# A minibinder against an HPt domain

A valine, set between a glutamate and a methionine on a helix, marks this site on the target, a histidine phosphotransfer domain annotated as FOG: HPt domain. A 94-residue minibinder meets it with its first and third helices. All structures and effects here are computed predictions, judged at the interface rather than measured.

Target sequence: MSSNDLSHLDMGALAELREVMEDDFQILVETFIGDTVERMRAIRATLDSNDPDAFSRGCHSVKGSATNLGLPALSELCRQGELIGKFKQMEKAREVFDSIEQEFEVVQSLLREQV

Starting binder: DEDVRRFIRRLLRLLERYEEQLDEAAEEIDERGFDEPARELFREAIEAREELRRAIRDGDASKEEYRELGREFLRLFFLFVMDFRRRYRRRDRQ

A model of the two together, with the target as the first chain:
């Protein structure tokens, strides 16, 4: 399934987290956003250094966080980036990274509406 | 009553959702030797999960007690996987 068919937010998963965590949910969202901004910078640096293994590891890290929080579209794009780095297909890496950044910007906006 | 039972079902879904990640983390900790603060946080998350499971099995807690146990588990889980895991891995013991 392509990322175009996936929701930005898994609203059911987020609602369950929010119901249990209450005020801590805002802290969780803010921590995710802050950590992911830093990870995006690190991933971009791997494109500049043309380091496929580091690119793959960075995408894997964001994929894990996106999955745990309930962000299906971001998680799928990061999965694609992870595979691109794993198989050394770096000619595709810039394009998928741009898609990951764009999806992260959408997710940031939507998550801030949830807190 | 029904409101409490519905809330317990939500807690059970959350426990199931993150079960695989905790199992994988346990194997990783055994293999890679995470530093002591990360190991302690993981132990706290596991203890919180088991306390929540025990409370659900016993069936005599209030909704607020179940929420507190669930919140504690989720807080520790997310601290382990997102925030402290990265920080603890970089911290020197000395």
């Amino acid at each position: 399934m392509s990322s175009n068919d996936l929701s930005h937010l898994d609203m059911g998963a987020l609602a369950e987290l929010r119901e249990v965590m209450e005020d801590d949910f805002q802290i969780l969202v803010e921590t995710f956003i802050g950590d992911t901004v830093e990870r995006m910078r690190a991933i971009r640096a791997t494109l500049d250094s043309n380091d496929p293994d580091a690119f793959s590891r960075g995408c894997h890290s964001v994929k894990g966080s996106a999955t745990n929080l309930g962000l299906p579209a971001l998680s799928e794009l990061c999965r694609q980036g992870e595979l691109i780095g794993k198989f050394k297909q770096m000619e595709k890496a810039r394009e998928v990274f741009d898609s990951i950044e764009q999806e992260f910007e959408v997710v940031q906006s939507l998550l801030r509406e949830q807190v | 009553d029904e409101d409490v039972r519905r809330f317990i079902r939500r807690l059970l879904r959350l426990l199931e959702r993150y079960e695989e990640q905790l199992d994988e983390a346990a194997e990783e900790i055994d293999e890679r030797g995470f530093d002591e603060p990360a190991r302690e946080l993981f132990r706290e998350a596991i203890e919180a999960r088991e306390e929540l499971r025990r409370a659900i099995r016993d069936g005599d807690a209030s909704k607020e007690e179940y929420r507190e146990l669930g919140r504690e588990f989720l807080r520790l889980f997310f601290l382990f996987v997102m925030d402290f895991r990265r920080r603890y891995r970089r911290r020197d013991r000395q």

Each round makes one change to the incumbent, the best design so far, and is compared with it.

## The hydrophobic patch and its rim

Which way does binding move with F7K, when the binder's Phe7, in helix 1, rests against the target's Glu19 and Val20? Predicted binding deteriorates sharply, and the complex has no reliable pose. Lysine could in principle pair with Glu19, but its charged tip is probably a poor cover for Val20.

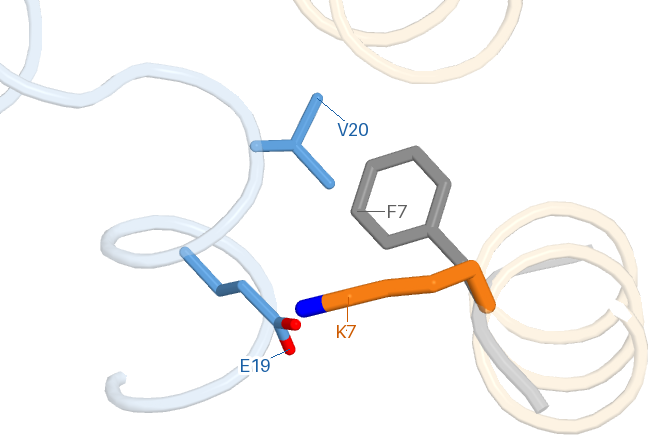
F7K overlaid on the incumbent's pose near Glu19 and Val20, with the old side chain gray, the new one orange and target residues blue. The close-ups each come from a single predicted structure, whose polar contacts are dashed; the discussion ignores those that don't recur across predictions.

The binder's Phe78, in helix 3, packs against the target's Leu17, Leu28 and Asn68, so does binding go down with F78P? Yes, the prediction drops steeply, and no convincing arrangement emerges. Proline removes the large ring and a backbone hydrogen bond donor, so both packing and the helix probably suffer.

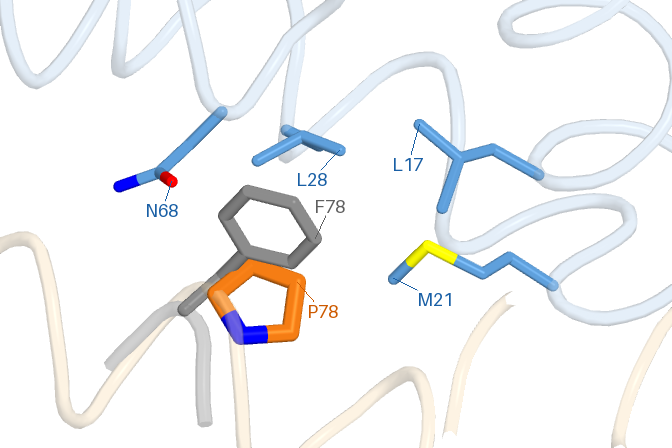
F78P overlaid on the incumbent's pose beside the target's Leu17, Met21, Leu28 and Asn68.

How would R75L alter engagement, given that the binder's Arg75, in helix 3, only grazes the target's Met21 and Asp24? It weakens the modelled engagement. Leucine packs against Met21 and the binder's Arg71 gains a salt bridge to Asp24, while its Arg10 stops packing on Glu19. Positive charge near this acidic rim may be worth more than extra packing.

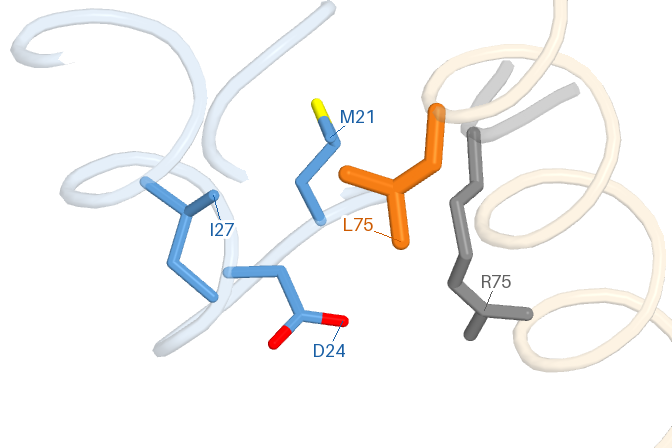
R75L with the target's Met21, Asp24 and Ile27.

## Along the stretch from Glu16 to Asp24

In helix 3, the binder's Arg67 hydrogen-bonds to the backbone of the target's Glu19, and both packs and forms a salt bridge with Glu22. How does R67E fare? It fares far worse in the prediction, with no dependable pose. Glutamate cannot donate that hydrogen bond, and likely turns attraction to Glu22 into repulsion.

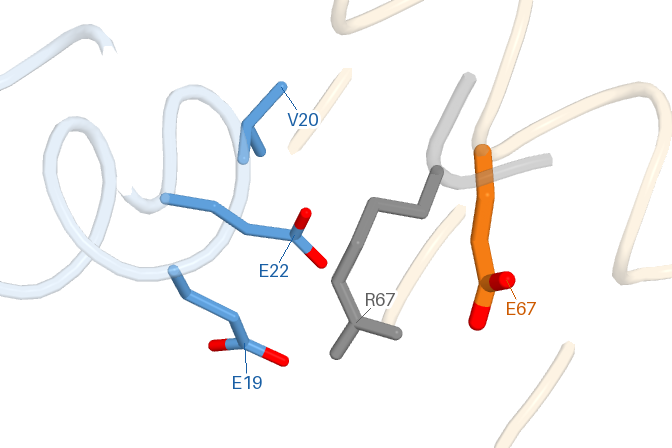
R67E near the target's Glu19, Val20 and Glu22.

The binder's Leu14, in helix 1, lies against the target's Glu16, Leu17 and Val20. Is it true that L14S would cost binding? True, much of the predicted binding is lost, and the binder's placement becomes uncertain. Small, polar serine probably leaves this nonpolar surface uncovered.

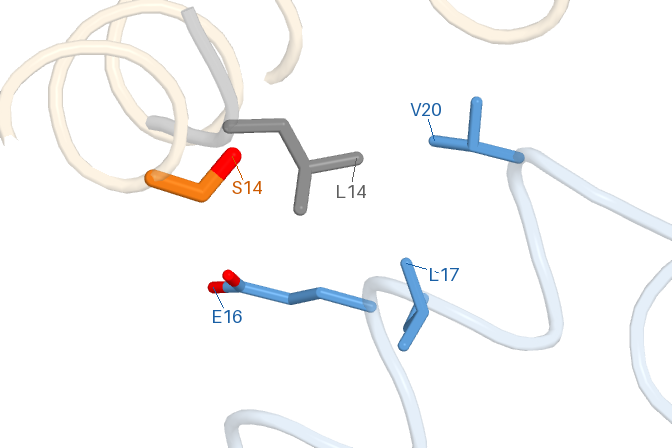
L14S facing the target's Glu16, Leu17 and Val20.

In which direction does R71W shift affinity, when the binder's Arg71, in helix 3, contacts the target's Met21 and Asp24 and pairs with Glu22? Predicted affinity falls a long way, leaving no trustworthy pose. Tryptophan gives up the salt bridge, and its rigid rings may be too bulky here.

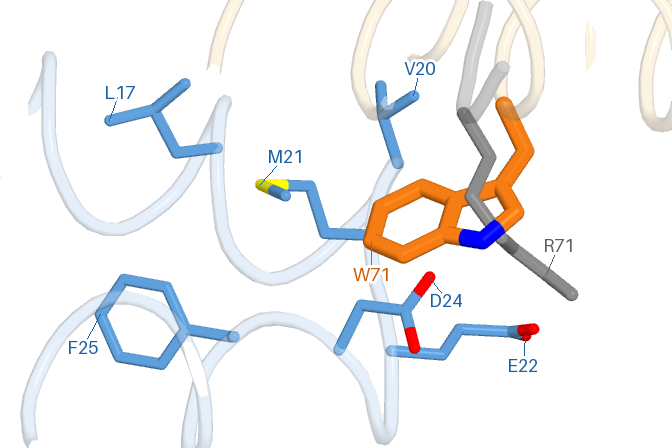
R71W overlaid on the incumbent's pose among the target's Leu17, Val20, Met21, Glu22, Asp24 and Phe25.

Which way does binding move if F7N replaces the binder's ring beside the target's Glu19 and Val20? Computed binding deteriorates greatly, without a settled pose. Asparagine is neutral, so lysine's charge alone cannot explain the losses here; both changes put a polar group where a nonpolar one seems preferred.

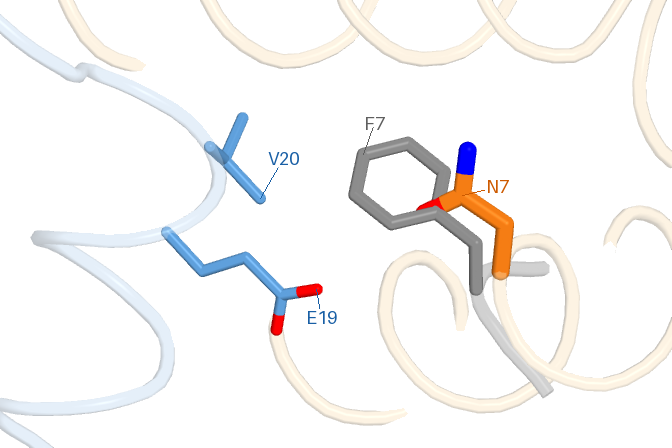
F7N overlaid on the incumbent's pose next to the target's Glu19 and Val20.

Does binding go down with R75H, at the binder position that skims the target's Met21 and Asp24? Yes, it is predicted to drop. Histidine only brushes Met21, and although the binder's Arg71 picks up a salt bridge to Asp24, its Arg86 loses one to Asp35. Like leucine, the mostly neutral histidine removes a positive charge, which may be the shared cost.

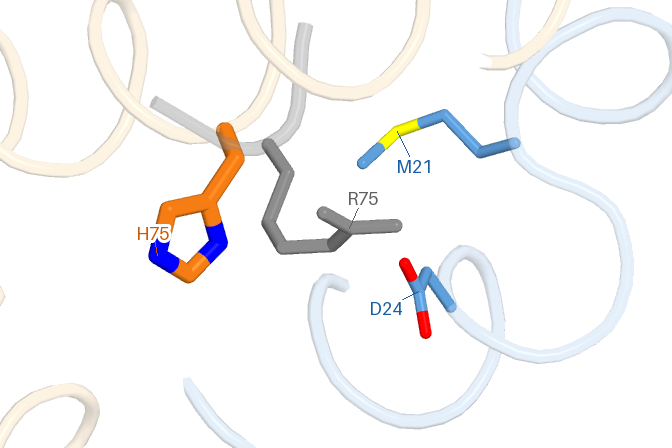
R75H beside the target's Met21 and Asp24.

How would L14Q affect engagement, replacing the binder's leucine against the target's Glu16, Leu17 and Val20? It greatly weakens predicted engagement, and no credible pose is found. Glutamine is much closer to leucine in size than serine is, which suggests that the position needs hydrophobic character as well as volume.

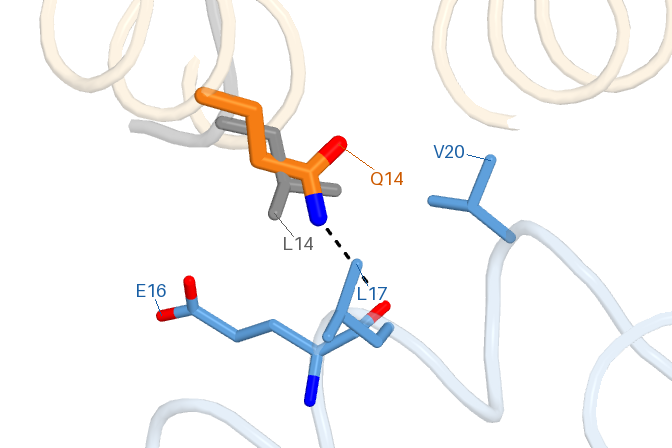
L14Q with the target's Glu16, Leu17 and Val20.

## Ala13 and the surface around Val20

The binder's Arg17, in helix 1, leans on the target's Ala13, so how does R17H compare with the incumbent? It is predicted to fare much worse. Histidine leaves Ala13 and makes only glancing contact with Thr67 and Asn68, while the binder's Arg71 stops packing on Asp24. Arginine's reach may matter, though these small differences hardly explain so large a loss.

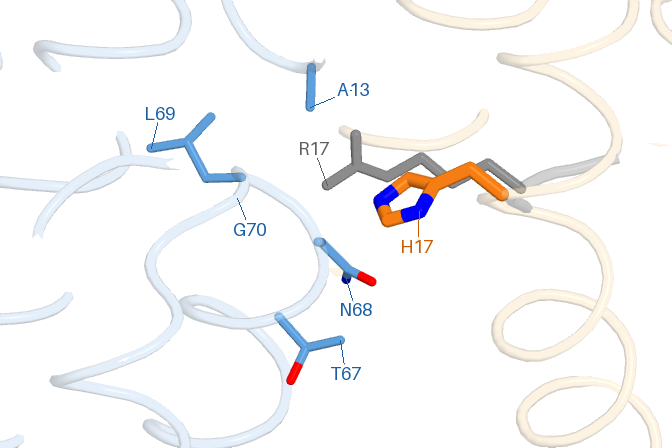
R17H near the target's Ala13, Thr67, Asn68, Leu69 and Gly70.

Is it true that L74M would cost binding, given that the binder's Leu74, in helix 3, nestles against the target's Leu17, Val20 and Met21? True, and the computed loss is large. Methionine keeps only Met21, and the binder's Arg71 shifts its packing from Asp24 to Val20. Both side chains are hydrophobic, so leucine's branched shape is probably what lets it meet all three partners.

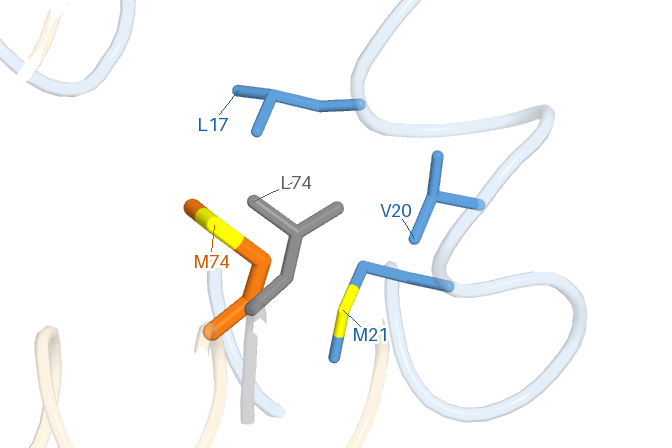
L74M against the target's Leu17, Val20 and Met21.

In which direction does F7M shift affinity, as it replaces the binder's phenylalanine over the target's Glu19 and Val20? Predicted affinity rises, and this variant becomes the incumbent. Methionine touches both residues only lightly, but the binder's Arg10 and Arg67 now pack on Val20, although Arg10 gives up its salt bridge to Glu19. A flexible side chain that stays nonpolar, unlike lysine or asparagine, may let its neighbors close around the valine.

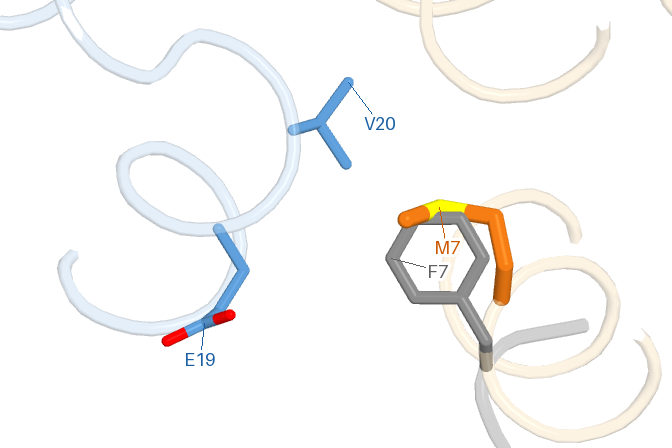
F7M beside the target's Glu19 and Val20.

In the new incumbent, the binder's Arg71 packs on the target's Met21 and Asp24, and its salt bridge is now to Asp24. Which way does binding move with R71N? Predicted binding improves, so R71N is carried forward with F7M. Asparagine packs against Val20 and Met21 and hydrogen-bonds to Asp24. Charge appears dispensable here, and a compact polar residue seems to fit where tryptophan, tried before F7M, does not.

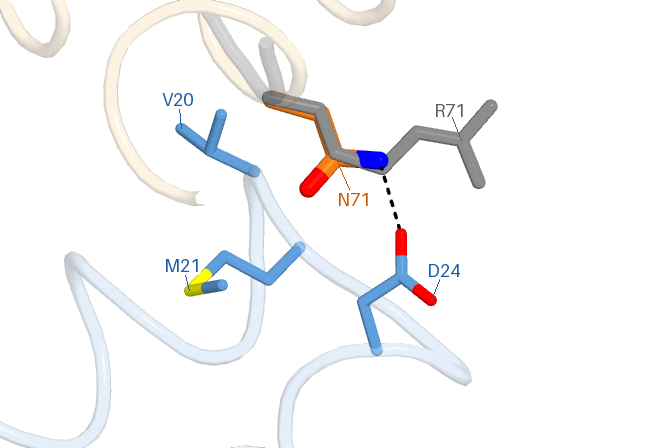
R71N with the target's Val20, Met21 and Asp24.

## The target surface facing helix 3

The binder's Arg85, late in helix 3, only brushes the target's Arg39, Ser61, Gly64 and Ser65, so does binding go down with R85L? Yes, it falls heavily in the prediction. Leucine retains faint contact with Arg39 and Ser65. It may suit these polar surroundings poorly, but the contacts do not account for the size of the drop.

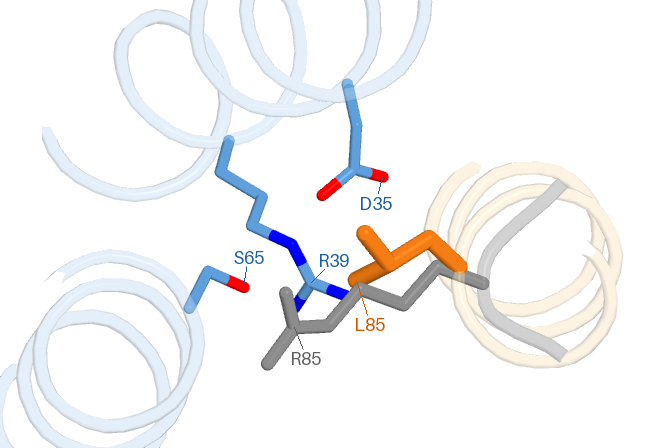
R85L near the target's Asp35, Arg39 and Ser65, with the earlier binder overlaid on the new pose.

How would M82F alter engagement, when the binder's Met82, in helix 3, sits against the target's Thr31 and Phe32? It leaves predicted engagement about the same, and the incumbent stays. Phenylalanine keeps both partners and adds Leu28 and Asp35, while the binder's Leu14 regains packing on Leu17. There seems to be room for either hydrophobic residue, yet the added contact brings no clear gain.

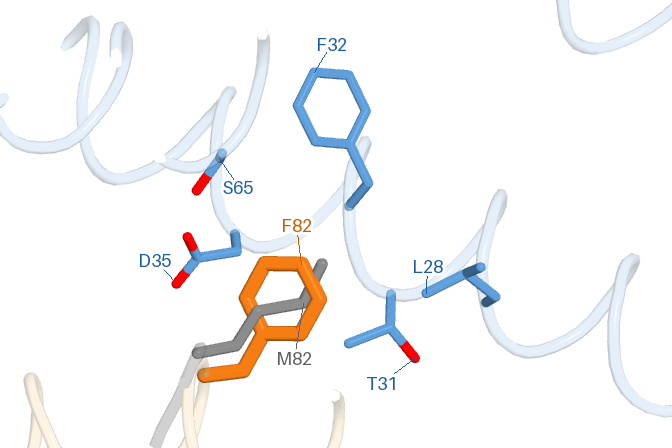
M82F among the target's Leu28, Thr31, Phe32, Asp35 and Ser65.

How does R75E fare, with the binder's Arg75 still at the fringe of the target's Met21 and Asp24? It fares far worse in the model. Glutamate places a negative charge close to Asp24, and the binder's Arg10 loses a salt bridge to Glu16. Alongside the smaller losses with leucine and histidine on the starting design, this suggests that removing the positive charge hurts and reversing it hurts more.

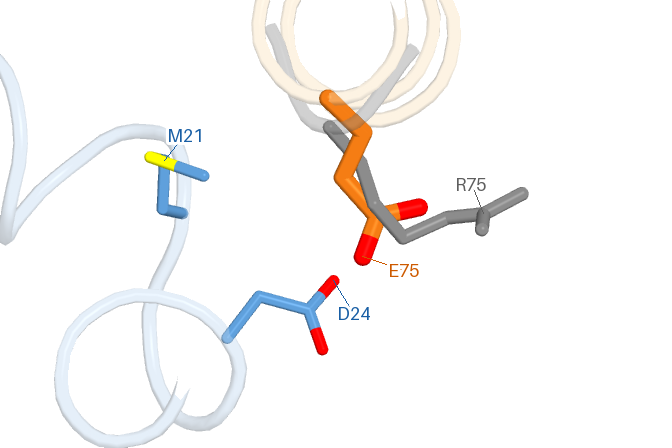
R75E next to the target's Met21 and Asp24.

## What the target wants from a binder

The best design overall carries F7M and R71N. It is predicted to bind better than the start, with a confidently modelled interface.

Final binder: DEDVRRMIRRLLRLLERYEEQLDEAAEEIDERGFDEPARELFREAIEAREELRRAIRDGDASKEEYRELGNEFLRLFFLFVMDFRRRYRRRDRQ

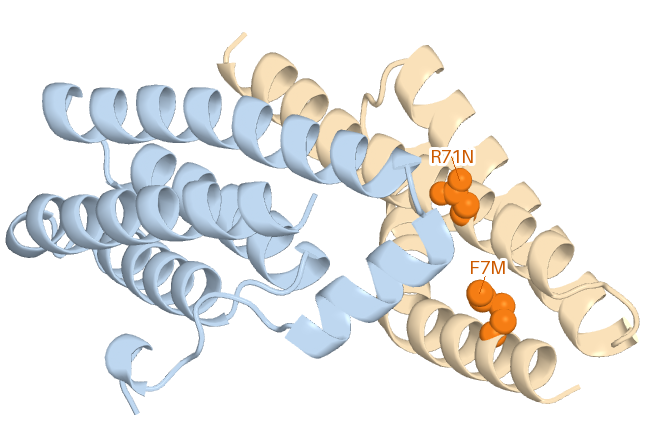
The final complex, with the target pale blue, the binder pale orange and side chains that differ from the start as orange spheres.

The predictions favor well-fitted hydrophobic cover for the target's Leu17, Val20, Met21 and Leu28, supplied by the binder's Leu14, Leu74 and Phe78. Binder position 7 prefers methionine to phenylalanine, and position 82 accepts either. Leu11, Tyr18 and Phe77 also pack against the target, and Tyr18 and Gln21 hydrogen-bond to its Asn68, though none of these four is varied.

Around that core, the predictions favor positive and polar partners for an acidic rim. The binder's Arg67 pairs with the target's Glu22, and its compact Asn71 hydrogen-bonds to Asp24. The untested Arg10 and Arg13 pair with Glu16, and Arg86 with Asp35. Arginine is also preferred at binder positions 17, 75 and 85, despite sparse contacts.

The models argue against polar residues at binder positions 7 and 14, negative charge at 67 and 75, tryptophan at 71, proline at 78, and even the seemingly mild exchange of leucine for methionine at 74.